Mutating a nanobody against a 2-hydroxyacid dehydrogenase domain

The surface covered by this nanobody is formed mainly by a helix, a neighbouring beta strand and their adjoining loops, and it mixes charged side chains with nonpolar ones. It belongs to a D-isomer specific 2-hydroxyacid dehydrogenase catalytic domain-containing protein from Thermoprotei, and the sequence used may be just one domain of that protein. All structures and binding outcomes here are in silico predictions, not measurements.

Target sequence: MIRVLITDKVHQSLIEVLEKNGFRVDYKPGIEASKLMKIIGEYDAIVVRSRTKVTREIIEAAKKLKLIARAGIGLDNIDLVAAR

Starting nanobody (VHH): QVQLVESGGGSVQAGGSLRLSCVASGDSSYIRQMGWFRQAPGKEREGVAALITRDGRTYYADSVKGRFTVSLDNAKNTVYLQMNSLKPEDTALYYCAAVFSSSKLNLNAGSFDYWGQGTQVTVSA

Residues are numbered sequentially along each chain, not by an antibody scheme. Mutations always refer to the nanobody, and each design was built on the best design so far and compared with it.

The first design carried Ser102Asn in CDR3. The starting nanobody had no reliable placement on the target, so the serine had no contacts to assign. The mutation was predicted to improve binding and was kept. Asn102 lay against the target's Glu19 and Arg24, hydrogen-bonded to the backbone of Phe23 and Val25, and paired its own backbone with that of Val25. An amide can both donate and accept hydrogen bonds, which probably suits the exposed backbone along a strand.

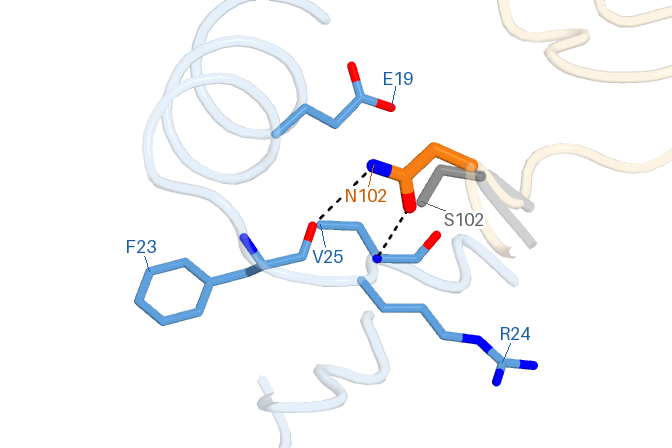
Ser102Asn beside Glu19, Phe23, Arg24 and Val25, with the old side chain in gray, the new one in orange and target residues in blue. Only one of the repeated predictions is pictured each time, with dashes for its possible hydrogen bonds; the text goes by what most predictions agree on, which may be fewer bonds.

Tyr30Asn changed a CDR1 residue that rested against the target's Gln12, Ile15 and Tyr27 and hydrogen-bonded to the backbone of Val10. Predicted affinity decreased sharply, and the tyrosine stayed. The nanobody could no longer be placed with confidence. Asparagine probably lacks the reach and the broad, flat surface needed to cover this partly nonpolar patch between helix and strand.

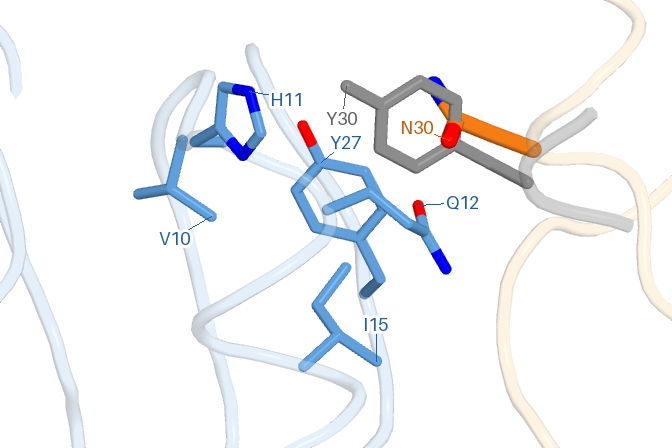
Tyr30Asn with target residues Val10, Gln12, Ile15 and Tyr27.

The next design combined Ser29Arg in CDR1, Arg54Lys in CDR2 and Ser103Gly in CDR3. Ser29 had hydrogen-bonded to the target's Gln12, Arg54 had formed a salt bridge with Glu19, and Ser103 had lain against Arg24. The combination scored above the best design so far, and all three mutations were carried forward. Arg29 only grazed Gln12, Lys54 made no lasting contact, and Gly103 just brushed Arg24. The nanobody's Tyr30 and Arg32 also lost their hydrogen bonds to Val10 and Gln12, respectively, but its Phe100 gained a backbone-to-backbone hydrogen bond with the target's Tyr27. Better pairing with the strand may have outweighed the losses, though no single mutation can be credited.

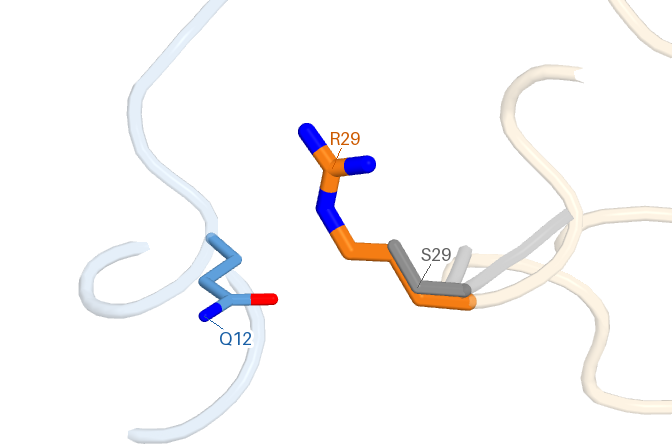
Ser29Arg next to the target's Gln12.

Asn102Ser then restored the original residue in this new setting, replacing an amide that touched the target's Glu19 and bonded to the backbone of Phe23 and Val25. The result was a large predicted loss, so Asn102 remained. Serine kept the Glu19 contact and the bonds to Val25, but the bond to Phe23 disappeared, as did the one between the nanobody's Phe100 and the target's Tyr27. The longer amide seems to reach a second anchor point that helps hold CDR3 along the strand.

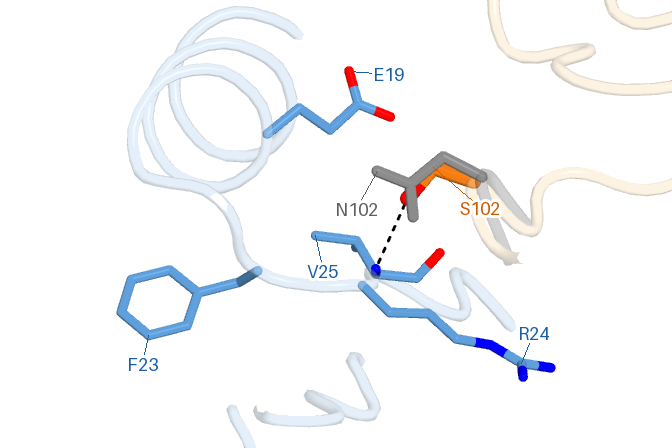
Asn102Ser with target residues Glu19, Phe23, Arg24 and Val25.

Tyr30Arg, Phe100Tyr and Gly103Arg were tried together. On the target, Tyr30 had covered Gln12, Ile15 and Tyr27, Phe100 had leaned on Tyr27 and paired with its backbone, and Gly103 had skimmed Arg24. This design scored far below the best design so far and was dropped. It had no dependable binding position. Both rings around the target's Tyr27 had been altered and a positive charge placed near its Arg24, so several causes were plausible.

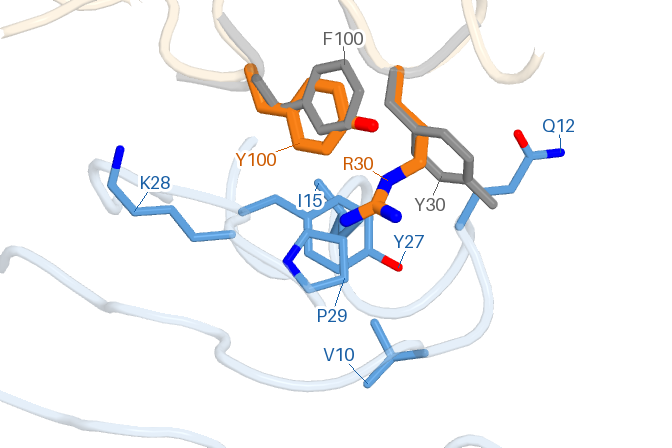
Tyr30Arg and Phe100Tyr laid onto the earlier design's pose, near target residues Gln12, Ile15, Tyr27 and Pro29.

Another design joined Arg29Ser, Tyr30Trp and Asn102Tyr. These replaced a light contact with the target's Gln12, the ring lying over Gln12, Ile15 and Tyr27, and the amide bonded to Phe23 and Val25. The set was predicted to destabilize the complex severely and was not kept. No convincing arrangement of the two proteins emerged. Tryptophan may be too bulky for the patch, and tyrosine is unlikely to reproduce the amide's bonds, but this design could not separate those effects.

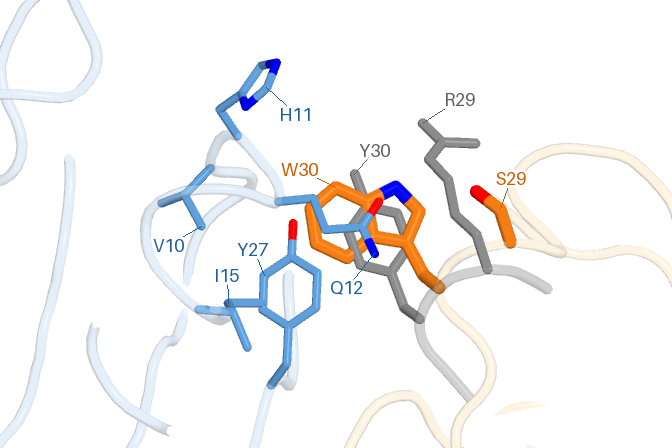
Tyr30Trp and Arg29Ser near target residues Val10, Gln12, Ile15 and Tyr27.

Arg29Lys, Ser101Gln and Asn102Leu came next. Arg29 had been at the fringe of the target's Gln12, Ser101 had sat against Asp26 and hydrogen-bonded to it, and Asn102 had held the backbone of Phe23 and Val25. Predicted affinity fell steeply, and the mutations were discarded. The nanobody's position again became uncertain. Leucine is close to asparagine in size, but its side chain cannot form hydrogen bonds, and glutamine may be too long to meet Asp26 as serine did. Either could have contributed.

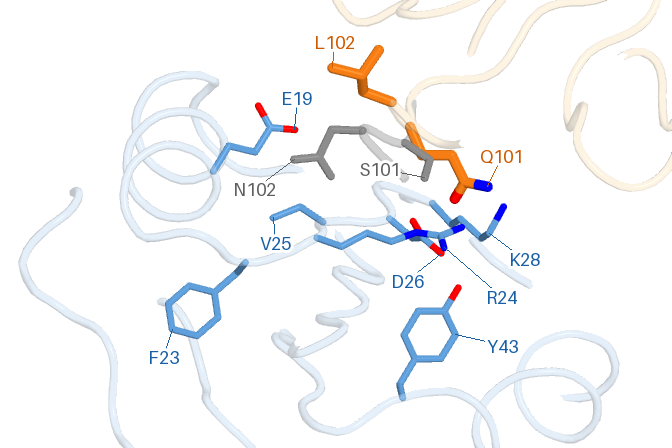
Ser101Gln and Asn102Leu with target residues Glu19, Phe23, Arg24, Val25 and Asp26.

Phe100Asn, made alone, replaced the ring that lay against the target's Tyr27 while the two backbones shared a hydrogen bond. It was predicted to impair binding greatly, and Phe100 was retained. No reliable complex was modelled. Asparagine has the same backbone groups as phenylalanine, so the side chain was the likely issue: a well-fitted ring may hold the backbone where it can pair.

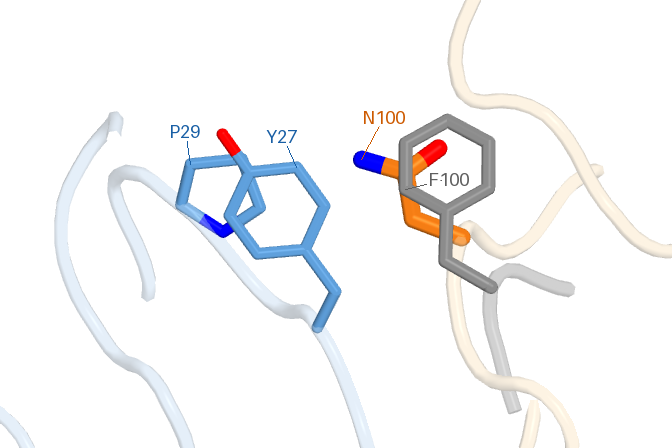
Phe100Asn beside the target's Tyr27 and Pro29.

Gly103Arg was then tested by itself, at a position that made only slight contact with the target's Arg24. The design scored far below the best design so far and was set aside. It had no well-defined placement. Arginine could crowd the loop or repel Arg24, and it removes the backbone freedom of glycine. This mutation alone may have been enough to explain the predicted loss in the earlier triple mutant that contained it.

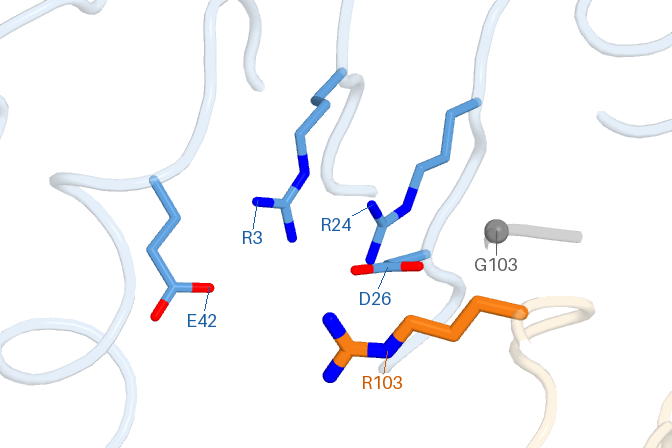
Gly103Arg among target residues Arg3, Arg24, Asp26 and Glu42.

Lys104Pro altered the following CDR3 residue, which had no persistent contact with the target. Predicted affinity increased, and this became the best design so far. Pro104 settled against the target's Arg24. Its ring offers a small nonpolar surface and restricts the backbone, which may have steadied the loop. Removing a positive charge near an arginine may also have helped.

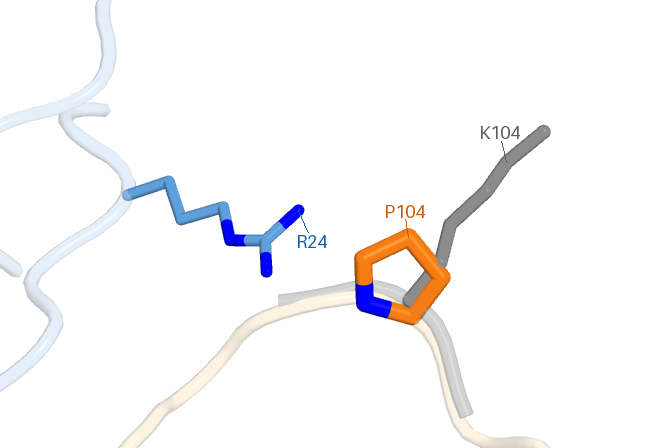
Lys104Pro against the target's Arg24.

With the proline in place, Gly103Asn added a polar side chain where glycine had only brushed the target's Arg24. A large predicted loss followed, and glycine stayed. Asn103 lay against Arg24 and hydrogen-bonded to both Arg24 and Asp26, yet the backbone bond between the nanobody's Phe100 and the target's Tyr27 was lost. As with arginine, a side chain larger than the original serine probably disturbed how the loop sat. New local contacts can come at the cost of a more useful one nearby.

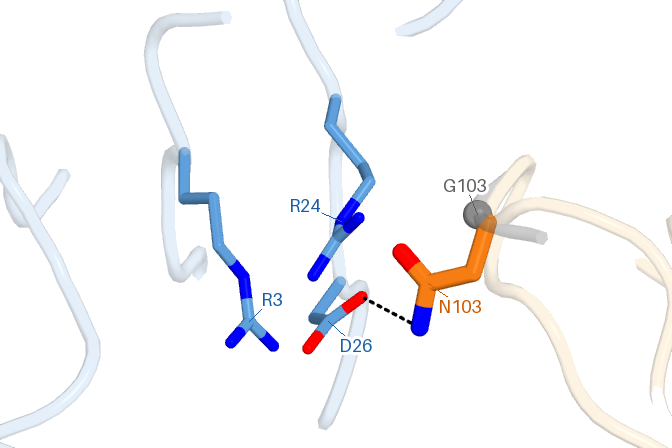
Gly103Asn with target residues Arg3, Arg24 and Asp26.

Ala109Val enlarged a CDR3 residue that had no regular contact with the target. Predicted binding was essentially unchanged, and the mutation was not adopted. Valine made no lasting contact either, so its extra nonpolar surface presumably had nothing on the target to cover.

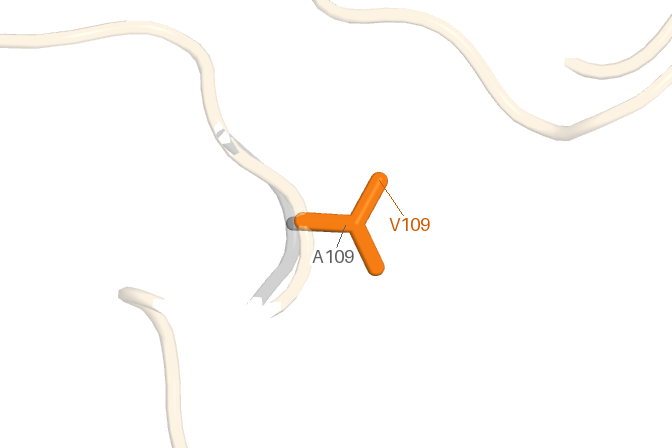
Ala109Val, with no target residue close enough to be drawn.

Tyr30Asp put a negative charge in place of the ring covering the target's Gln12, Ile15 and Tyr27. It was predicted to destabilize the complex strongly and was rejected. The nanobody lost its defined position, as it had with asparagine here. Both short side chains probably leave the patch uncovered, and a carboxylate would also be costly to bury beside Ile15.

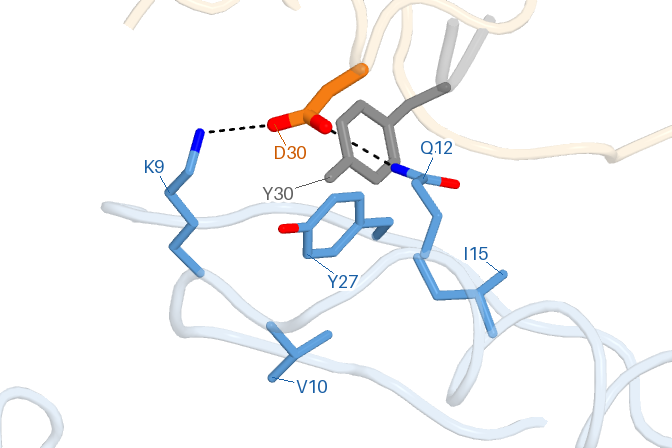
Tyr30Asp near target residues Lys9, Val10, Gln12, Ile15 and Tyr27.

Ser28Thr added a methyl group to a CDR1 residue with no sustained target contact. The design scored about level with the best design so far, which kept its serine. Threonine also stayed clear of the target, which probably explains why this conservative change mattered so little.

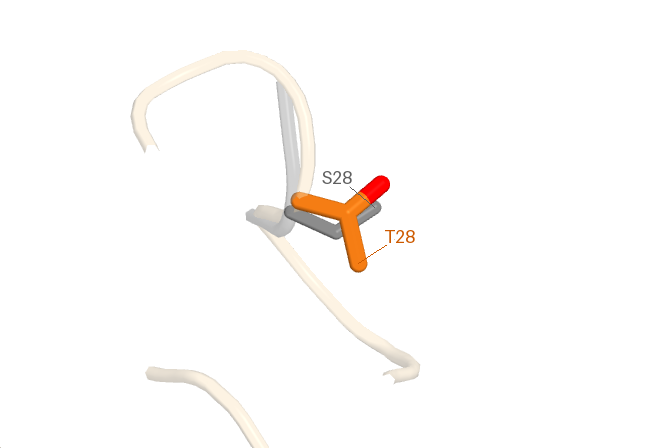
Ser28Thr, with no target residue near enough to show.

Gly110Asp introduced a charge at a CDR3 position that did not consistently touch the target. There was no appreciable predicted gain or loss, and the glycine was left in place. The aspartate found no steady partner on the target, and the loop apparently tolerated a side chain here.

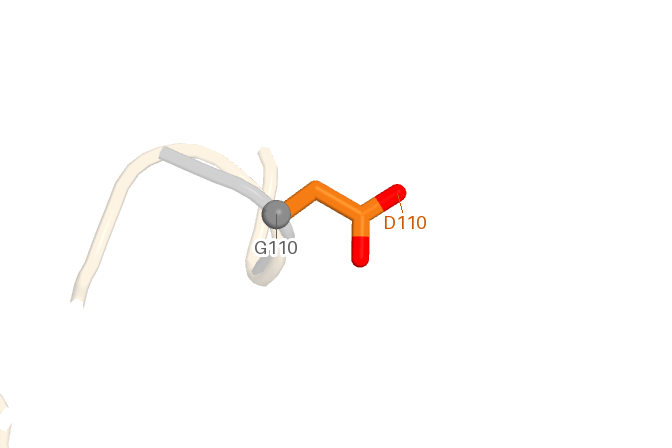
Gly110Asp, with no target residue within drawing range.

Phe100Trp enlarged the ring that by now rested against both Tyr27 and Pro29 of the target, while its backbone paired with Tyr27. Predicted affinity dropped heavily, so phenylalanine remained. The nanobody could not be positioned reliably. Taken with the asparagine result, this suggests that fit matters as much as aromatic character, with the double ring probably too large for the site.

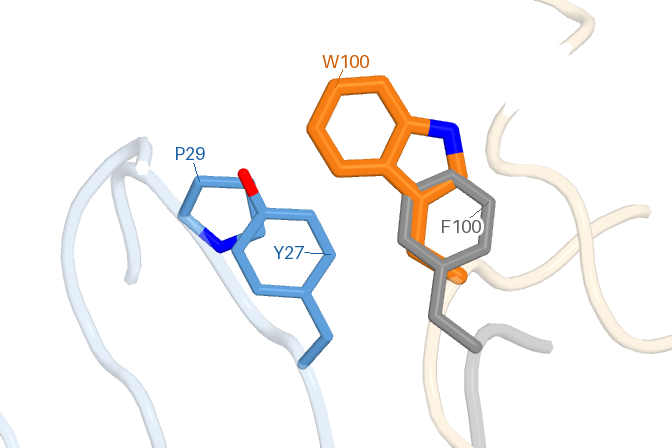
Phe100Trp beside the target's Tyr27 and Pro29.

The best design overall was the one completed by Lys104Pro, which also carried Ser29Arg, Arg54Lys, Ser102Asn and Ser103Gly. It scored far above the starting nanobody, although its predicted interface was only moderately confident.

Final nanobody: QVQLVESGGGSVQAGGSLRLSCVASGDSRYIRQMGWFRQAPGKEREGVAALITKDGRTYYADSVKGRFTVSLDNAKNTVYLQMNSLKPEDTALYYCAAVFSNGPLNLNAGSFDYWGQGTQVTVSA

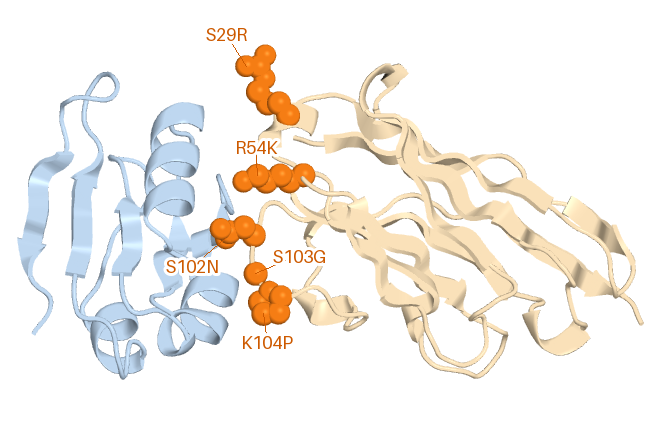
The whole final complex, with the target in pale blue, the nanobody in pale orange and the side chains that differ from the start as orange spheres.

Against this target, the predictions favor a CDR3 that lies along the strand from Arg24 to Tyr27 and hydrogen-bonds to its backbone. They favor phenylalanine at nanobody position 100, against the target's Tyr27 and Pro29, and asparagine at 102, bonded to the backbone of Phe23 and Val25. Position 103 did best kept small, with proline at 104 against the target's Arg24. In CDR1, the preference is for tyrosine at 30, covering the target's Gln12, Ile15 and Tyr27. The final model also has Ser101 bonded to the target's Asp26, and salt bridges from Arg32 to Glu19 and from Asp113 to Lys28 and Lys35, though none of these three nanobody residues was mutated on its own.

The predictions argue against short polar residues at 30 or 100, tryptophan at 100, giving up the amide at 102, and larger side chains at 103, even ones that add hydrogen bonds. The changes tried away from the interface, at 28, 109 and 110, made little difference to predicted binding.